Substitutions in a minibinder against galactosyldiacylglycerol synthase

The target is galactosyldiacylglycerol synthase from Betaproteobacteria, or possibly one domain of it.

Target sequence: MITLKDKSTNRWLGQISYAQLKFLNDELLAEHKDDQDYKIDRDALDTLKARGADLHLAAILDKAMGDKEEIAFYWIKS

Starting binder sequence: SEEARRRAEYYRQQAEFYRNKYLELVAANGLAIDPHVAELEAELEAIDDDDEDDKFLAYLRMVKNYRRALKKAAQ

Predicted complex (target, then binder):
Amino acid sequence: MITLKDKSTNRWLGQISYAQLKFLNDELLAEHKDDQDYKIDRDALDTLKARGADLHLAAILDKAMGDKEEIAFYWIKS
Amino acid sequence: SEEARRRAEYYRQQAEFYRNKYLELVAANGLAIDPHVAELEAELEAIDDDDEDDKFLAYLRMVKNYRRALKKAAQ
């Protein structure tokens, strides 16, 4: 399993599968500093949904985003 | 599983592709290898060949890192 955590607060965001991680990495551009880090804004999240993010992954990211304009998160093997 | 093997192989091929592009650019411009790239390559080498999920995760990280290093080197 893969655990997603908020980069700034280290809050637990949810767990995803390896297949969901592959989708996430396939669709997002590389970040500058850490290769397990991701940063998305609303446009990126909407794009992920339009390109077929499954409901579980989308729900985790929607909840993590809330009313914010962007989030930074990272993954760890769990 | 066969799905785990396929995921690892897909990213292995992607990593090889970007590695070759990166090394070509480094050589053409006389650059040093990015230390973070070297560190991740060493980490990958230490992973058991039978651990397909760990291989997948390592290759996924390598692809991101090669692409980042390519962008940096092209500036």
């Amino acid at each position: 399993m893969i655990t997603l955590k908020d980069k700034s607060t280290n809050r637990w965001l949810g767990q995803i599968s390896y297949a969901q991680l592959k989708f996430l990495n396939d669709e997002l551009l590389a970040e500058h500093k850490d290769d397990q880090d991701y940063k998305i804004d609303r446009d990126a999240l909407d794009t992920l949904k339009a390109r077929g993010a499954d409901l579980h992954l989308a729900a985790i990211l929607d909840k993590a985003m809330g009313d914010k304009e962007e989030i930074a998160f990272y993954w760890i093997k769990s | 599983s066969e799905e785990a093997r396929r995921r690892a192989e897909y990213y292995r091929q992607q990593a090889e592709f970007y590695r070759n592009k990166y090394l070509e650019l480094v050589a053409a411009n006389g650059l040093a290898i990015d230390p973070h790239v070297a560190e991740l390559e060493a980490e990958l080498e230490a992973i058991d060949d039978d651990d397909e999920d760990d291989k997948f995760l390592a290759y996924l990280r390598m692809v991101k890192n090669y692409r980042r290093a390519l962008k940096k080197a092209a500036q």

All structures and outcomes here are computed predictions, not measurements.

The first variant has lysine in place of Asp54 and asparagine in place of Arg68, both in binder helix 3. The starting design has no reliable docking position, so their original contacts are unknown. The change decreases predicted affinity for the target. The variant cannot be placed reliably either, leaving no structural explanation, and the starting design remains the parent, meaning the best design so far.

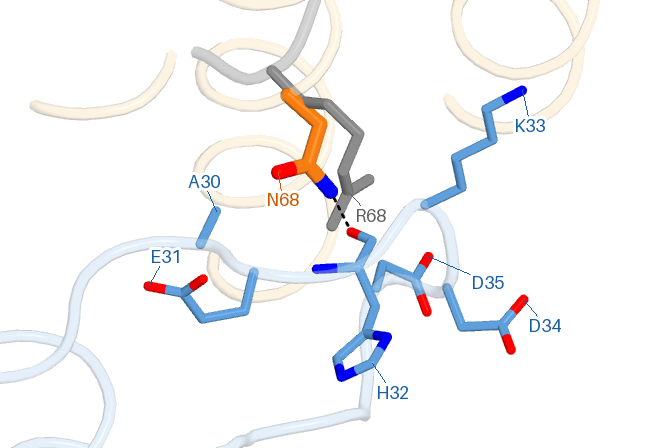
Asparagine in place of Arg68 near target Ala30 to Asp35, with the old side chain gray, the new one orange and target residues blue. These views use one predicted model apiece and draw its polar contacts as dashes; the text follows the consensus of the predictions, so the two can differ.

Next comes glutamate in place of Gln14 in helix 1, whose contacts are likewise unknown. This variant looks like a better binder than the parent in the prediction, and it becomes the new parent. The binder now docks convincingly, although Glu14 sits near the like charge of target Asp26, which does not explain the gain.

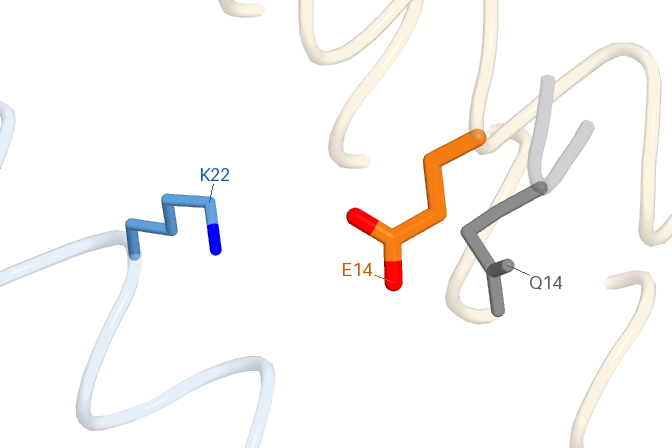
Glutamate in place of Gln14, with target Lys22.

Histidine goes in place of Leu40 in helix 2, and isoleucine in place of Asp53 in helix 3. The old residues rest against target Asp35 and Tyr18, respectively. Binding is expected to decrease sharply, so the parent stays. The docking becomes uncertain, and neither substitution can be singled out.

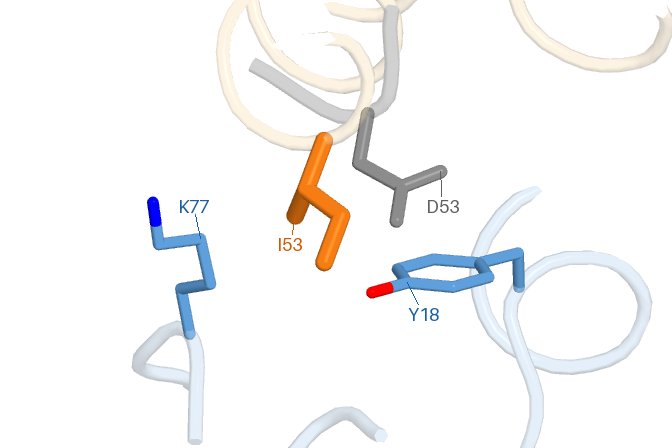
Isoleucine in place of Asp53, with target Tyr18 and Lys77.

Now take glutamine in place of Tyr11 in helix 1 and isoleucine in place of Leu60 in helix 3. The tyrosine lies against target Lys22 and hydrogen-bonds to Asn25 and Asp26. The leucine touches target Leu21 and Asn25, with a backbone hydrogen bond to the latter. The pair leaves the predicted hold far tighter and is carried forward. Gln11 hydrogen-bonds to target Lys22, Ile60 adds Lys22 to the leucine's contacts, and binder Arg61 reaches target Gln36. A smaller polar residue and a differently branched hydrophobe may fit better around this target helix, but their shares cannot be separated.

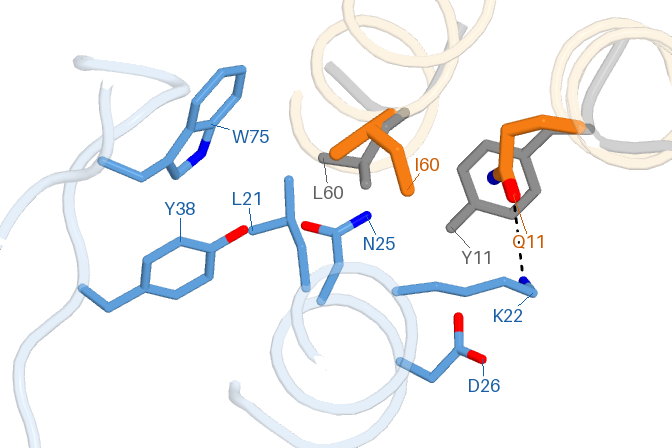
Isoleucine in place of Leu60 and glutamine in place of Tyr11, with target Leu21, Lys22, Asn25 and Asp26.

Helix 3 then takes valine in place of Phe56, isoleucine in place of Leu57 and asparagine in place of Val63. Phe56 touches target Tyr18, Leu57 nestles among target Ile2, Tyr18, Trp75 and Lys77, and Val63 grazes target Asn25. The complex is predicted to bind far less tightly, and the variant is dropped. No dependable binding mode remains, perhaps because beta-branched residues fill this largely hydrophobic patch poorly.

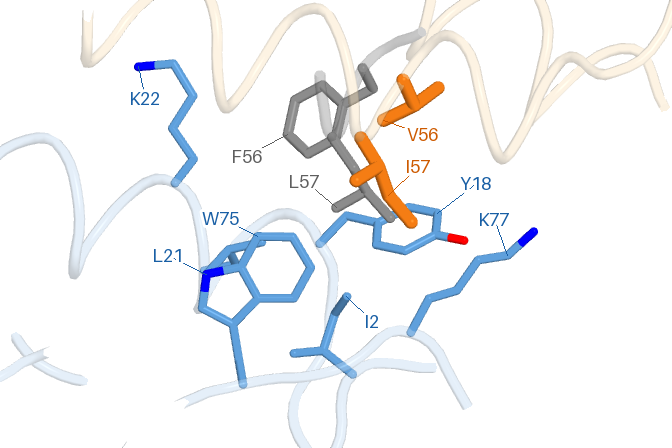
Isoleucine in place of Leu57 and valine in place of Phe56, with target Ile2, Tyr18, Trp75 and Lys77.

Further along helix 3, asparagines go in place of Arg67 and Arg68. The first arginine hydrogen-bonds to the backbone of target Asn25 and Asp26, and the second lies along target Ala30, His32 and Lys33. The change greatly decreases predicted affinity and is not kept. Asn67 makes no lasting contact, while Asn68 still touches target Ala30 and bonds to the backbone of Glu31. Asparagine is probably too short to cover what the arginines reach.

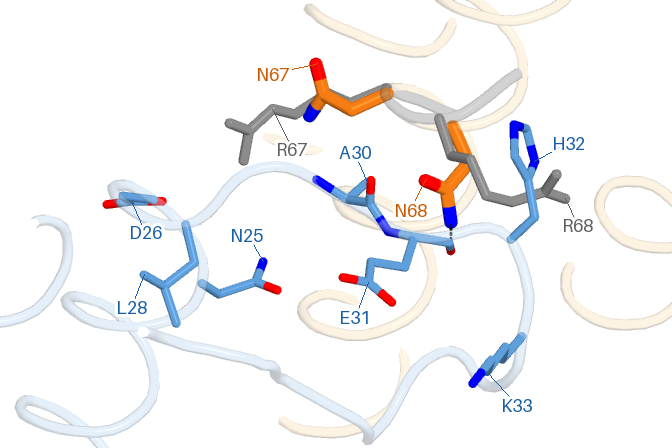
Asparagines in place of Arg67 and Arg68, with target Asn25, Asp26 and Ala30 to Lys33.

Another variant has glutamine in place of Ile60, which touches target Leu21, Lys22 and Asn25, and lysine in place of Arg61, which salt-bridges target Asp35 and touches Gln36 and Trp75. As modelled, it looks like a far worse binder than the parent, which stays. Gln60 loses target Leu21 and the hydrogen bond to Asn25, and Lys61 merely touches target Asp35. Lost hydrophobic contact and the lost salt bridge could both contribute.

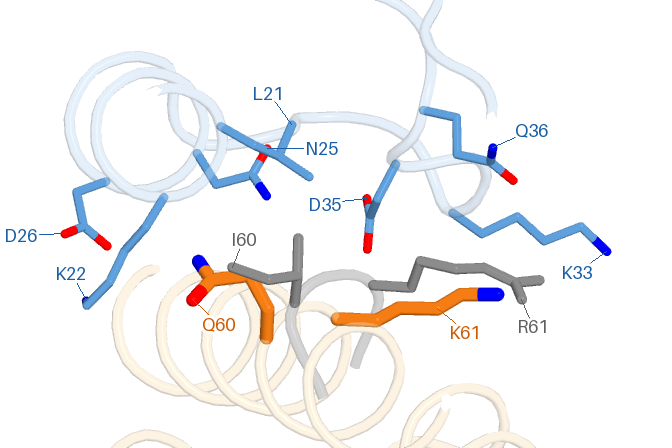
Glutamine in place of Ile60 and lysine in place of Arg61, with target Leu21, Lys22, Asn25, Asp35 and Gln36.

Next are tyrosine in place of Asp53, serine in place of Asp54 and proline in place of Ile60. Asp53 touches target Tyr18, Asp54 salt-bridges target Lys77, and Ile60 sits on target Leu21, Lys22 and Asn25. Binding is expected to fall steeply, and the parent is retained. The binder can no longer be placed with confidence. Proline disrupting helix 3 is a plausible cause, though the other substitutions may matter too.

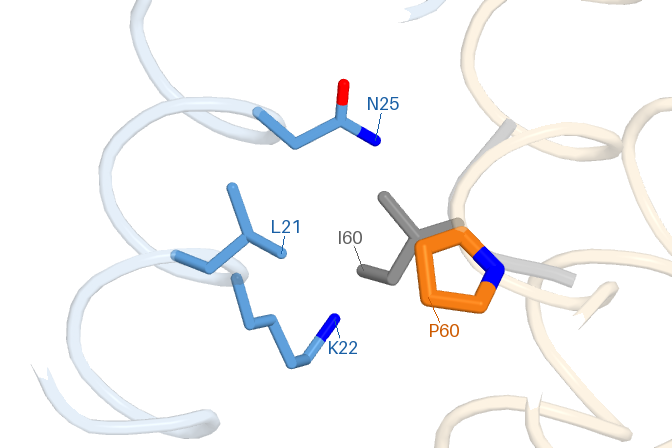
Proline in place of Ile60, overlaid on the parent's pose, with target Leu21, Lys22 and Asn25.

A single substitution puts arginine in place of Lys64, a helix 3 residue that bonds to the backbone of target Asp34 and Asp37 and touches Asp35 and Tyr38. It leaves the predicted hold about as it was, so the parent stays. Arg64 adds target Ala30 but gives up the Asp34 bond, apparently an even trade between two long, positive side chains.

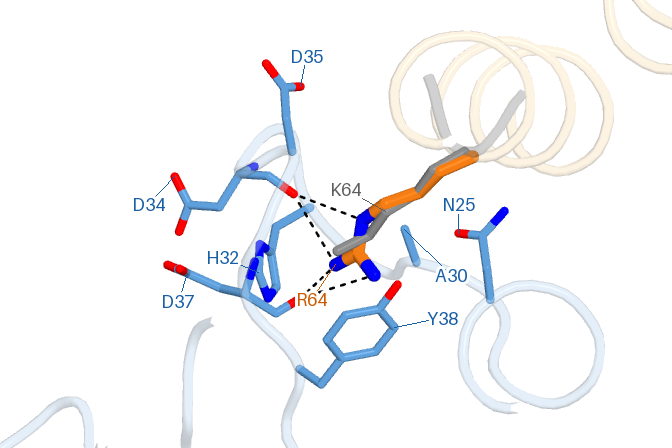
Arginine in place of Lys64, with target Ala30, Asp34, Asp35, Asp37 and Tyr38.

Methionine in place of Gln11 comes with lysine in place of Leu40 and alanine in place of Ile60. Gln11 bonds to target Lys22, Leu40 touches target Asp35, and Ile60 spans target Leu21, Lys22 and Asn25. The modelled complex binds far less tightly, and nothing is kept. Met11 touches target Lys22 without a hydrogen bond, while Lys40 and Ala60 only brush target Asp35 and Asn25, respectively. Alanine probably leaves a gap, but all three positions lose something.

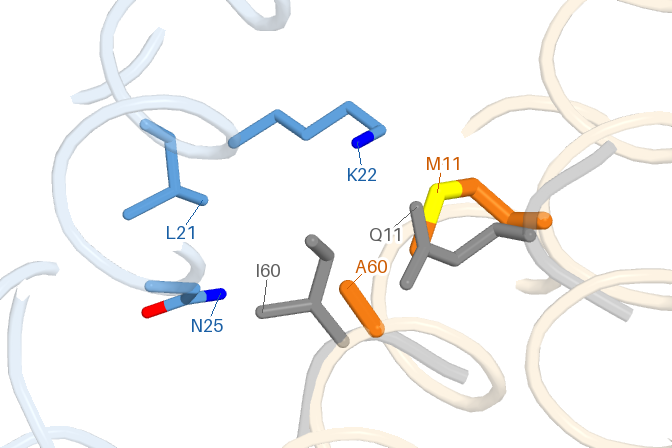
Alanine in place of Ile60 and methionine in place of Gln11, with target Leu21, Lys22 and Asn25.

The following variant restores tyrosine in place of Gln11 and leucine in place of Ile60, both of which contact target Lys22. It also has asparagine in place of Arg67, the partner of the target backbone at Asn25 and Asp26. The change greatly decreases predicted affinity and is discarded. The binder shifts, Tyr11 bonds to target Asn25 and Asp26 again, and Leu60 reaches target Trp75. Asn67 disengages, and binder Glu14 loses a salt bridge to target Lys22. This fits the earlier preference for Gln11 with Ile60, and losing the arginine may add to the cost.

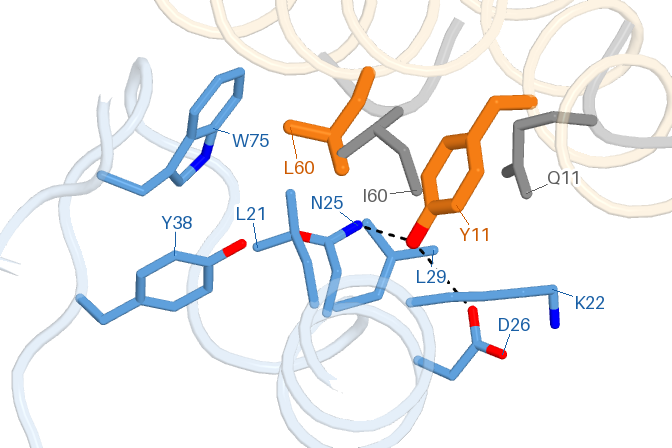
Leucine in place of Ile60 and tyrosine in place of Gln11, with target Leu21, Lys22, Asn25, Asp26 and Trp75.

Tryptophan goes in place of Gln11, which bonds to target Lys22, and histidine in place of Asn65 in helix 3, which skims target Asp35. This looks like a far worse binder in the prediction, so the parent stands. No trustworthy docking emerges. The bulky tryptophan may crowd the target helix, but there are no contacts to confirm that.

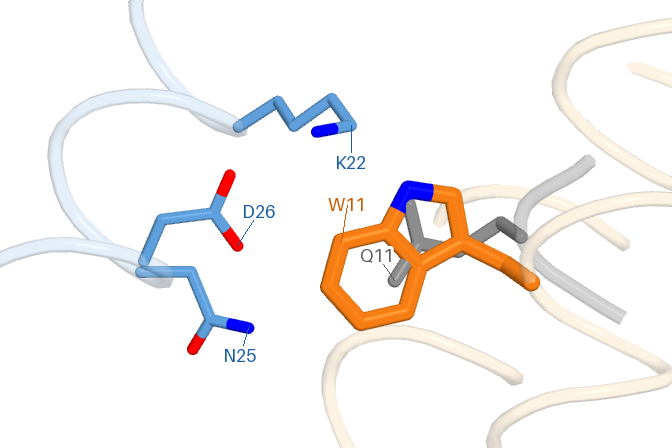
Tryptophan in place of Gln11, with target Lys22, Asn25 and Asp26.

Near the end of helix 3, arginine goes in place of Lys71, which only just reaches target Glu31. Binding is expected to stay about level, and the parent is unchanged. Arg71 bonds to the backbone of target Ala30, but at the interface rim such a bond probably offers little advantage over bonding to water.

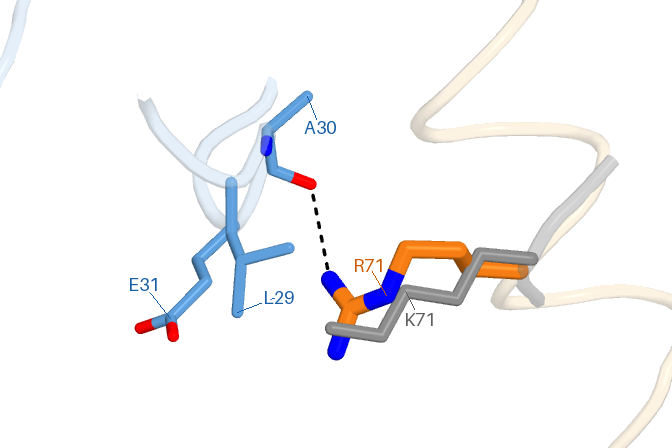
Arginine in place of Lys71, with target Leu29, Ala30 and Glu31.

Then come isoleucine in place of Glu14 and arginine in place of Ile60. Glu14 salt-bridges target Lys22 close to Asp26, and Ile60 touches target Leu21, Lys22 and Asn25. The pair leaves the predicted hold far looser and is dropped. The docking is again unreliable. Removing a negative charge near target Lys22 while adding a bulky positive one is a likely reason.

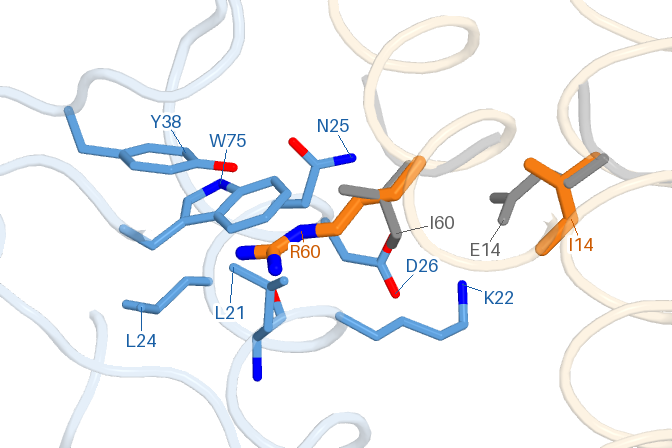
Arginine in place of Ile60 and isoleucine in place of Glu14, overlaid on the parent's pose, with target Leu21, Lys22, Asn25 and Asp26.

Another variant combines arginine in place of His36 in helix 2, arginine in place of Lys64 and tryptophan in place of Arg68. His36 touches target Lys33, Lys64 engages target Asp34, Asp35, Asp37 and Tyr38, and Arg68 touches target Ala30, His32 and Lys33. The complex is predicted to bind about as tightly as with the parent, which stays. Arg36 salt-bridges target Asp35, Arg64 bonds to the backbone of target Leu28 and Asp37, and Trp68 covers target Ala30 to Lys33. This loop seems to accept different large side chains, although gains and losses could be cancelling.

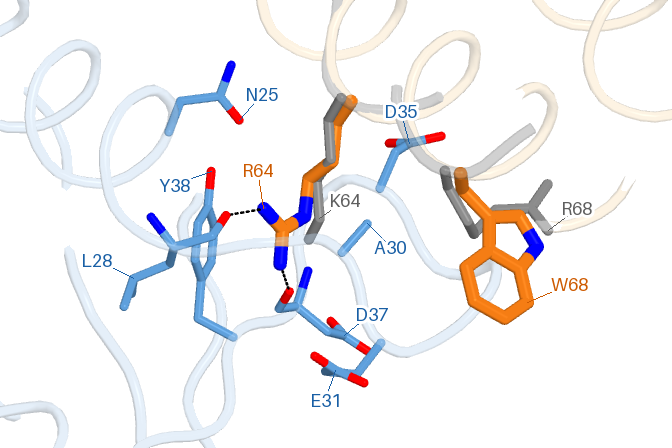
Arginine in place of Lys64 and tryptophan in place of Arg68, with target Leu28, Ala30, Glu31, Asp35, Asp37 and Tyr38.

Aspartate in place of Tyr10, which rests on target Lys22 from helix 1, is now paired with arginine in place of Lys64, which bonds to the target backbone at Asp34 and Asp37. The change increases predicted affinity, and both substitutions enter the parent. Asp10 has no persistent contact, and Arg64 makes the same contacts as it does alone. Since Arg64 alone is neutral, the gain seems to need Asp10, by itself or in combination. A negative charge in the vicinity of target Lys22 may help.

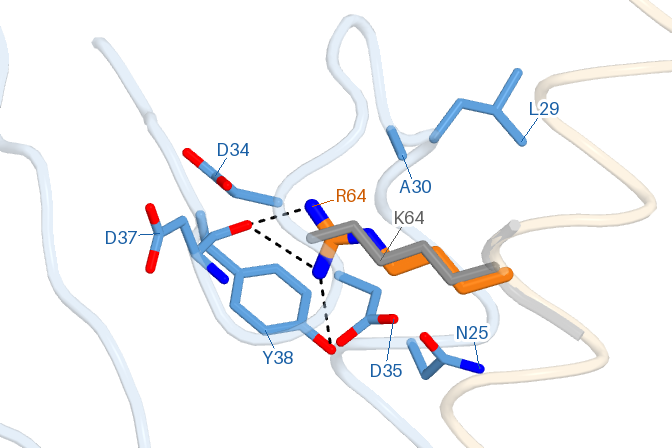
Arginine in place of Lys64, with target Ala30, Asp35, Asp37 and Tyr38.

Alanine in place of Glu24 and arginine in place of Ala27, in helix 1, accompany proline in place of Glu52 at the start of helix 3. None of the old residues consistently touches the target. The variant looks like a better binder in the prediction and becomes the parent. The new residues make no regular contact either, but binder Asp51 gains a salt bridge to target Lys77. Proline suits the start of a helix and may steady the neighbouring loop, though no substitution is isolated here.

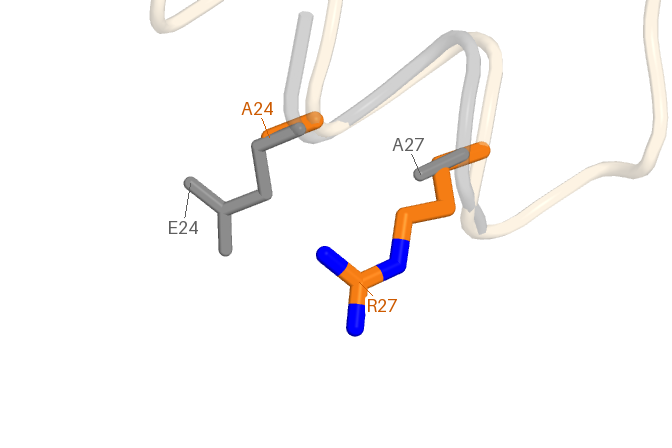
Alanine in place of Glu24 and arginine in place of Ala27, with no target residue near enough to draw.

That variant is the best overall and is predicted to bind far better than the starting design. It carries Asp10, Gln11, Glu14, Ala24, Arg27, Pro52, Ile60 and Arg64.

Final binder sequence: SEEARRRAEDQRQEAEFYRNKYLALVRANGLAIDPHVAELEAELEAIDDDDPDDKFLAYIRMVRNYRRALKKAAQ

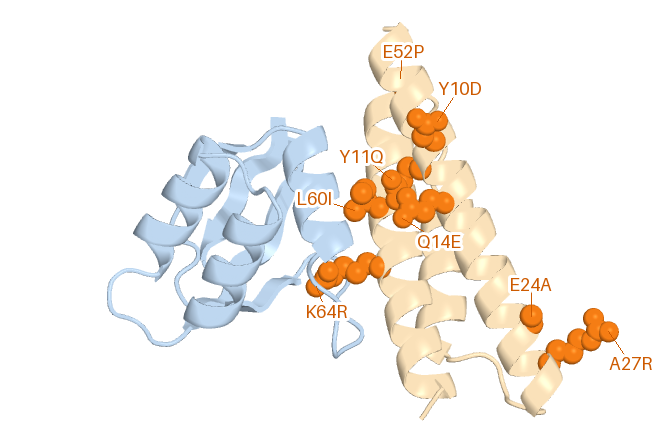
The whole final complex, with the target pale blue, the binder pale orange and side chains that differ from the start as orange spheres.

The predictions favor an interface carried by binder helix 3. Its hydrophobic centre has Phe56 and Leu57 at the target patch around Tyr18, and Ile60 against target Lys22 and Asn25. At one end, the acidic Asp51 and Asp54 pair with target Lys77. Toward the other, long positive side chains are favored: Arg61 for target Asp35, and arginine or lysine at 64 plus Arg67 for the target backbone. A large residue at 68 covers the target loop from Ala30 to Lys33. On helix 1, the favored arrangement is polar and acidic, with Gln11 and Glu14 engaging target Lys22.

The predictions disfavor polar, charged, tiny or helix-breaking residues at binder position 60, large hydrophobic residues at 11, beta-branched ones at 56 and 57, and asparagine at 67 or 68. Each of those warnings comes from variants with several substitutions, so none is established individually. Extra contacts at the rim, such as the one from Arg71, need not improve predicted binding.